# Fitting an antibody to the acidic face of a MafI immunity protein

How does an antibody grip a surface crowded with carboxylates? This largely helical site on a MafI family immunity protein from Enterobacteriaceae mixes glutamates and aspartates with aromatic and aliphatic side chains. A binder has to cover the nonpolar parts while paying for any water it strips from the charged ones.

Target sequence: MDIKYKEIEAKLFELIDMLKTCFTQTELDEVIEFIKYNEYGLALDTVIDIIIEEDKKINNDILNMMIKLSNIMNLDSESLNKKMIAYIL

Starting antibody Fv: VH: QVQLVQSGAEVKKPGASVKVSCKASGYQSTRFFIHWVRQAPGQGLEWMGWIYFSSGYTNYTQMFQGRVTMTRDTSISTAYMEVSRLRSDDTAVYYCARATLRKKLATPGEVWGKGTTVTVSS VL: QSALTQPPSASGSPGQSVTISCTGTSSDVGDDDGVSWYQQHPGKAPKLMIYEVSKRLSGVPDRFSGSKSGNTASLTVSGLQAEDEADYYCSSVGSSLTWVFGGGTKLTVL

All structures and outcomes here are predictions, and none has been checked by experiment. Numbering runs sequentially along each chain rather than following an antibody scheme. Binder residues are marked VH or VL, and unmarked residues belong to the target. Each candidate is built on and compared with the reference, the best design so far, which is initially the starting Fv.

## VL D32I

VL D32I, in CDR-L1, is predicted to be tolerated, with no gain to displace the reference. The aspartate only grazes Lys36 and Tyr37, and isoleucine finds no lasting partner. Some VH contacts with Glu30 and Glu53 also lapse, at no evident cost.

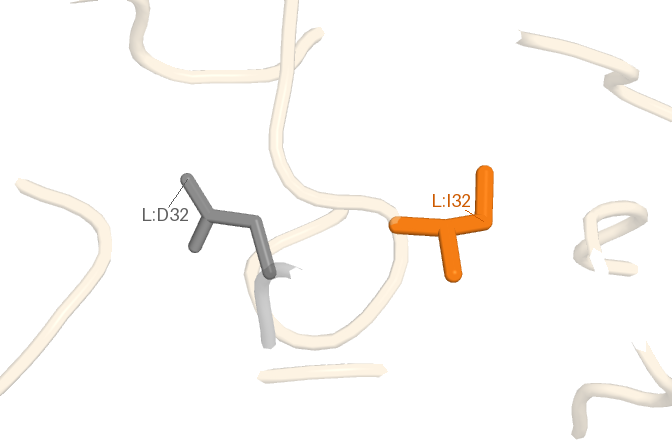
VL D32I, with the old binder laid onto the new pose, shows the old side chain in gray and the new in orange; target residues, blue in close-ups, are too distant to appear. In every panel, a dashed line is a polar contact in that particular model; the text follows the consensus of the predictions, so the two can differ.

## VH Y57H + VL D32I

Combining VH Y57H with VL D32I leaves the modelled interface about as good as before, and neither is kept. In CDR-H2, VH Tyr57 lies against Gly41 and Leu42, whereas histidine retains only Leu42. VL Ile32 again has no steady partner. The Gly41 contact appears dispensable.

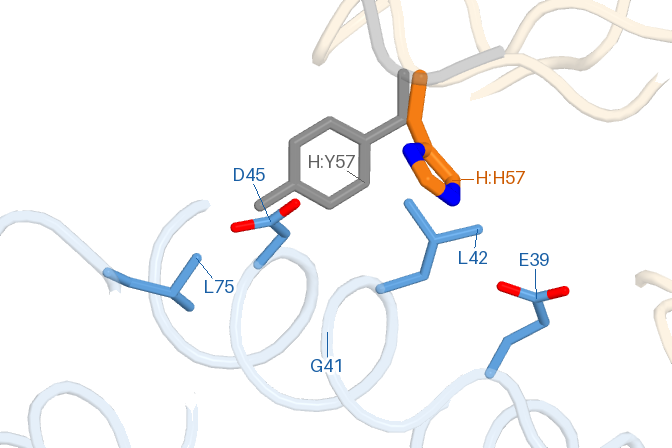
VH Y57H is shown with target Glu39, Gly41, Leu42 and Asp45.

## VH R31Q

VH R31Q, in CDR-H1, is predicted to impair binding severely. The arginine forms salt bridges with Glu30 and Glu53 and rests against Asp49. With glutamine, the complex cannot be placed reliably, probably because a neutral amide cannot replace those ion pairs.

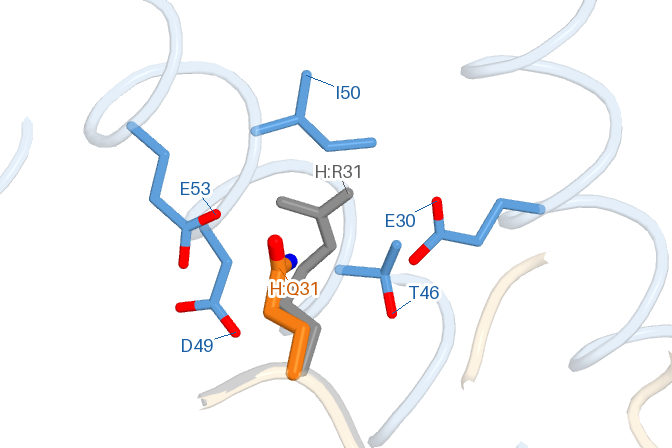
VH R31Q is laid onto the earlier pose, among target Glu30, Asp49, Ile50 and Glu53.

## VH Y52F + VH S54F

The CDR-H2 pair VH Y52F + VH S54F is computed to be unfavorable. In the reference, VH Tyr52 covers Phe34 and Leu42, while VH Ser54 hydrogen-bonds to Asp49. The candidate loses both hydroxyls, adds bulk and yields no trustworthy arrangement. This result cannot divide the blame between the substitutions.

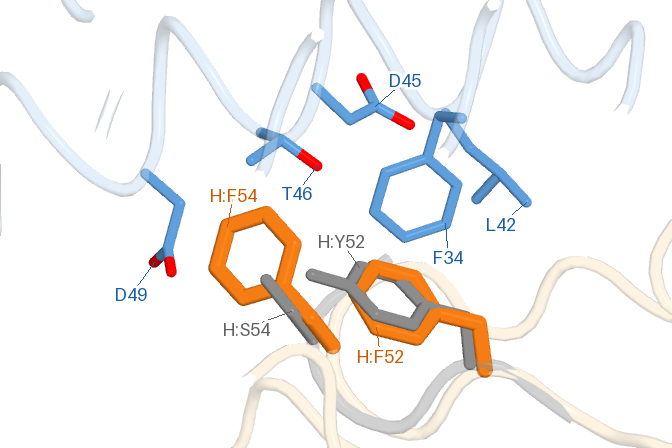
VH Y52F + VH S54F is shown with target Phe34, Leu42 and Asp49.

## VH R31V

VH R31V is predicted to destabilize the complex greatly. Valine has neither the reach nor the charge to bridge Glu30 and Glu53, and the docking becomes uncertain. Since polar and nonpolar replacements both fare badly, arginine's ionic interactions look important.

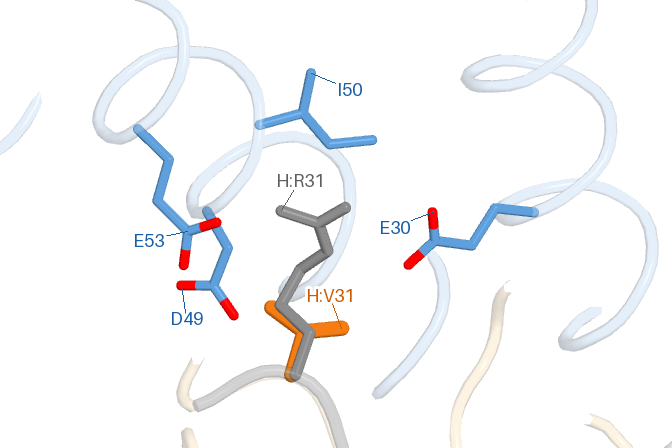
VH R31V is laid onto the earlier pose, beside target Glu30, Asp49, Ile50 and Glu53.

## VH S54Y

With VH S54Y, the modelled interface deteriorates sharply. The serine that bonds to Asp49 is gone, and no dependable structure emerges. Tyrosine still has a hydroxyl but carries it much farther out. Together with the phenylalanine candidate, this suggests there is little room for a ring.

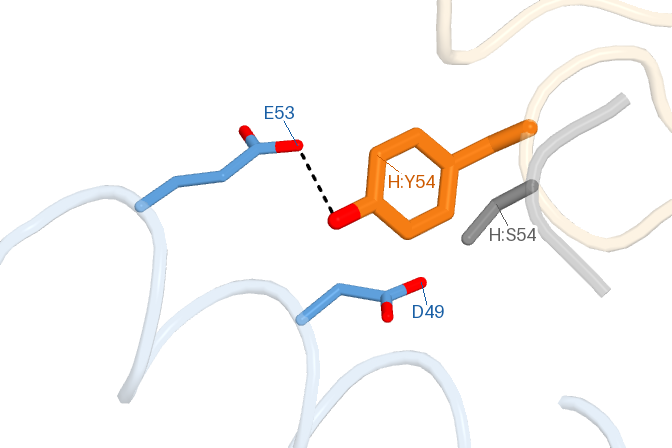
VH S54Y is shown with target Asp49 and Glu53.

## VL V93Y

VL V93Y, in CDR-L3, is predicted to be damaging. Valine sits against Tyr37, and a bulky ring may crowd that contact, although the new complex is too uncertain to show this. The starting Fv remains the reference.

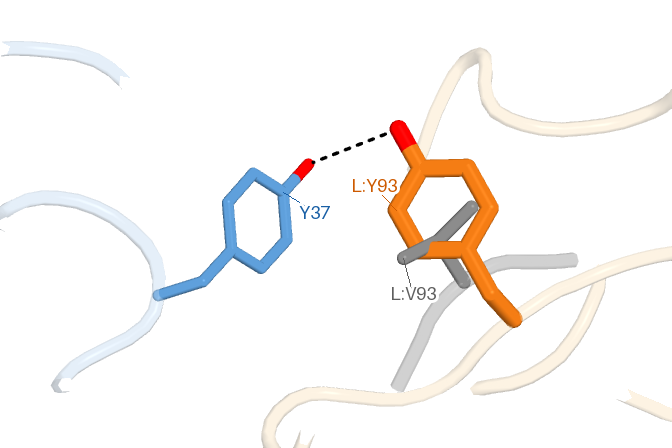
VL V93Y is shown beside target Tyr37.

## VH L101V + VH K103D

With VH L101V + VH K103D, both in CDR-H3, the modelled interface improves, and this candidate becomes the reference. Valine keeps leucine's contacts with Glu30 and Phe34 and adds Glu33. Neither lysine nor aspartate at VH 103 engages the target steadily.

Elsewhere, VH Leu105 gains Tyr37, while the VH Ser29 hydrogen bond to Glu53 and some packing by VH Arg31 and VL Leu97 disappear. The loop may seat better, but neither substitution can be credited alone.

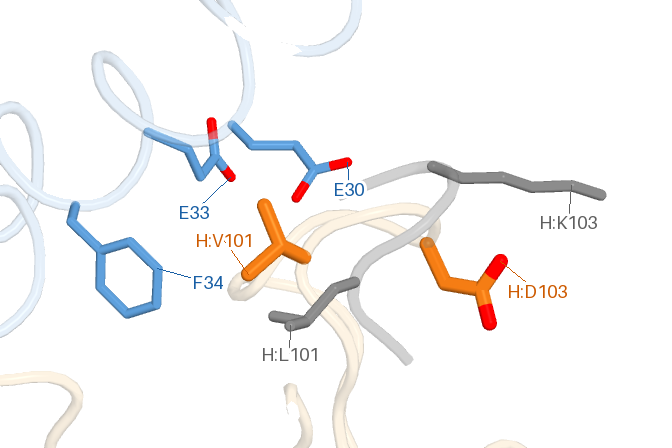
VH L101V + VH K103D is shown with target Glu30, Glu33 and Phe34.

## VH Y52N

VH Y52N is computed to be strongly unfavorable. A short polar amide replaces the ring lying on Phe34 and Leu42, and the Fv no longer settles convincingly on the target. Lost hydrophobic cover is the likely cause.

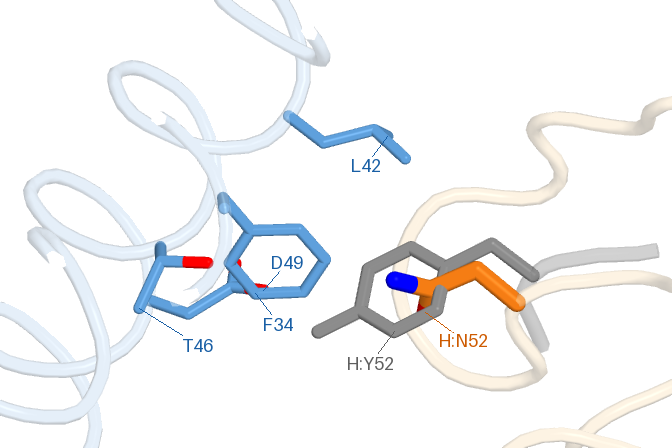
VH Y52N is laid onto the earlier pose, near target Phe34, Leu42, Thr46 and Asp49.

## VL S96N

VL S96N, in CDR-L3, is predicted to be advantageous and is carried forward. In the reference, serine makes only a backbone-to-backbone hydrogen bond with Tyr37. Asparagine preserves it, bonds to the Asn38 backbone, and both bonds to and leans on Glu39. Its longer reach and amide donor plausibly suit this target loop.

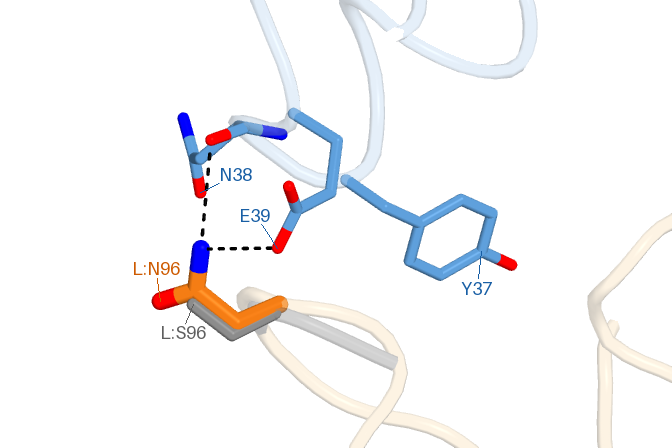
VL S96N is shown with target Tyr37, Asn38 and Glu39.

## VH L105H

VH L105H, in CDR-H3, is predicted to stabilize the complex and joins the reference. Leucine lies against Glu33 and Phe34, with a backbone hydrogen bond to Glu33. Histidine gives up Phe34, nestles against Glu33, Lys36 and Tyr37, and hydrogen-bonds to both charged residues. An imidazole can donate and accept at once, which probably suits these oppositely charged neighbors. VH Arg31 also gains contact with Ile50.

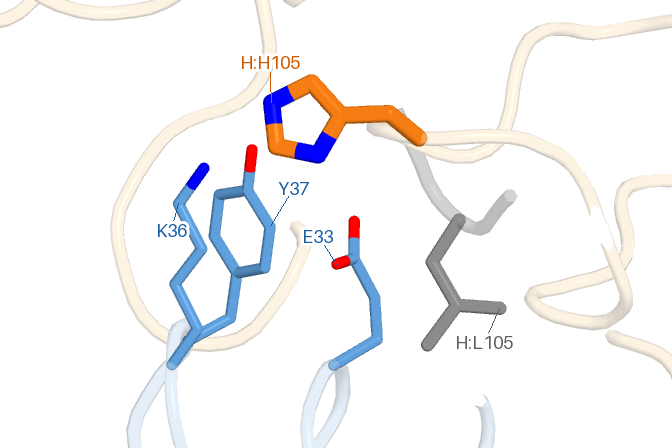
VH L105H is shown with target Glu33, Lys36 and Tyr37, the old binder laid onto the new pose.

## VH K104G + VL L97I

VH K104G + VL L97I is predicted to impair binding, so the reference stands. In CDR-H3, the lysine merely brushes Glu33, and glycine skims Asp29, Glu30 and Glu33. In CDR-L3, isoleucine keeps leucine's contacts with Phe34 and Tyr37 and adds Glu39. VH Ala106 gains Tyr37, while VH Arg31 loses Ile50.

These contacts do not readily explain the decline. Lost positive charge, a looser loop or altered side-chain branching could each contribute.

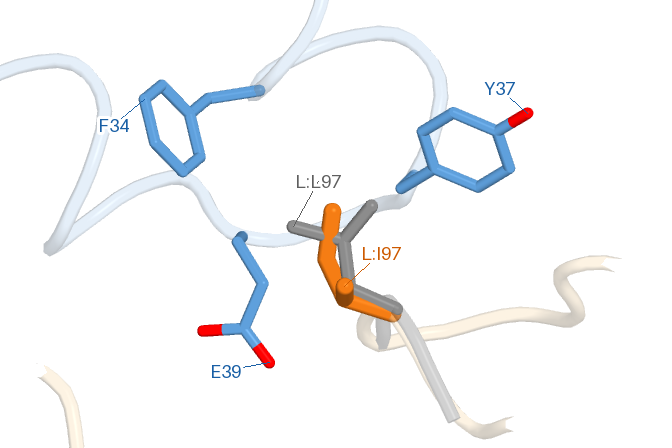
VL L97I is shown with target Phe34, Tyr37 and Glu39.

## VH V101D

With VH V101D, the modelled interface deteriorates. Valine touches Glu30, Glu33 and Phe34, but aspartate holds none of them, presumably because the glutamates repel it. VH Asp103 now reaches Glu30, and the backbones of VH Lys104 and VH His105 bond to Glu33, apparently without making up the loss.

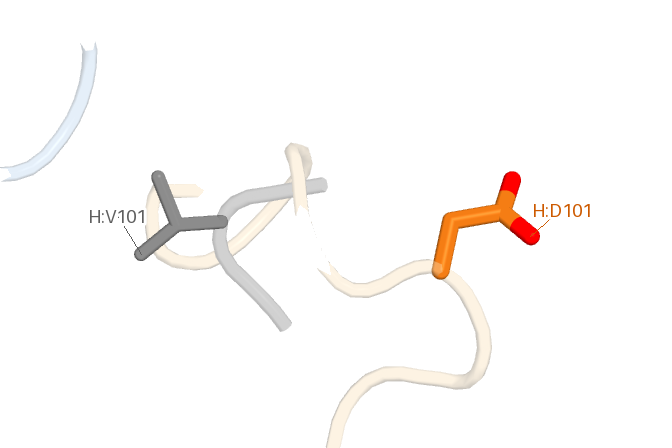
VH V101D is shown with the old binder laid onto the new pose and no target residue near enough to draw.

## VH R31K

VH R31K is predicted to be highly damaging. Lysine keeps the Glu53 salt bridge and the Asp49 contact but loses Glu30 and Ile50. The hydrogen bonds from VH Ser29 and VH Ser54 also go, as does the contact between VH Tyr52 and Phe34. Charge alone therefore seems insufficient. Glutamine, valine and lysine all lack the broad guanidinium that probably lets arginine span both glutamates.

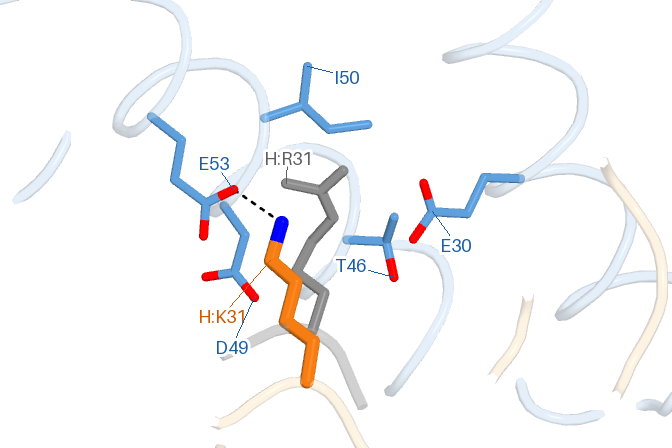
VH R31K is shown among target Glu30, Asp49, Ile50 and Glu53.

## VL N96D

VL N96D is computed to be unfavorable and is not kept. Aspartate retains the backbone bond to Tyr37 but loses asparagine's interactions with Asn38 and Glu39. VL Ser95 also releases Asn38, although VL Leu97 picks up Glu39. Because the shape hardly changes, the likely problem is trading a hydrogen-bond donor for a negative charge beside a glutamate.

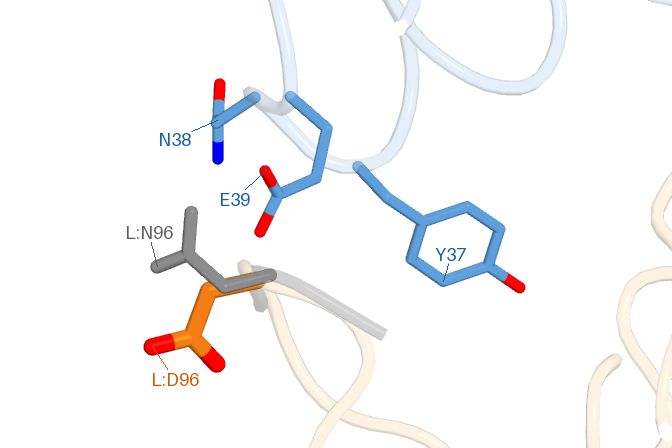
VL N96D is shown with target Tyr37, Asn38 and Glu39.

## VH L101V + VH K103D + VH L105H + VL S96N

The best design overall carries these four substitutions. Its interface is modelled with confidence and improves greatly on the starting one.

Final sequence: VH: QVQLVQSGAEVKKPGASVKVSCKASGYQSTRFFIHWVRQAPGQGLEWMGWIYFSSGYTNYTQMFQGRVTMTRDTSISTAYMEVSRLRSDDTAVYYCARATVRDKHATPGEVWGKGTTVTVSS VL: QSALTQPPSASGSPGQSVTISCTGTSSDVGDDDGVSWYQQHPGKAPKLMIYEVSKRLSGVPDRFSGSKSGNTASLTVSGLQAEDEADYYCSSVGSNLTWVFGGGTKLTVL

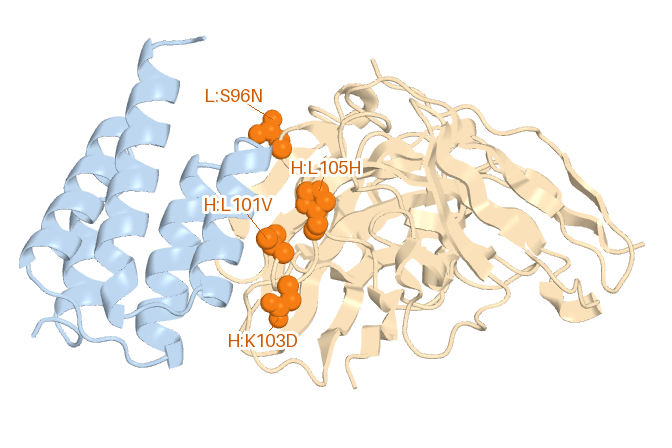
The final complex shows the target in pale blue and the binder in pale orange, with substituted side chains as orange spheres.

## What this target wants from a binder

The predictions favor arginine at VH 31, spanning Glu30 and Glu53, and a small hydrogen-bonding residue such as serine at VH 54, facing Asp49. They favor aromatic cover over Phe34 and Leu42, supplied by VH Tyr52 alongside the untested VH Phe33 and VH Trp50. Compact nonpolar side chains suit VH 101, against Phe34, and VL 93, against Tyr37.

Around that core, the models reward well-placed polar groups: histidine at VH 105 for Glu33 and Lys36, and asparagine at VL 96 for Asn38 and Glu39. VH 57 and VL 32 look permissive in the starting Fv. In the final model, however, VL Asp32 forms a salt bridge with Lys36 and a hydrogen bond with Tyr37, so its tolerance may not carry over.

The predictions argue against replacing VH Arg31 even with lysine, shrinking VH Tyr52 to an amide, or putting large rings at VH 54 or VL 93. They also disfavor carboxylates at VH 101 and VL 96, which face target glutamates, although one is accommodated at VH 103, where it makes no steady contact in the final design.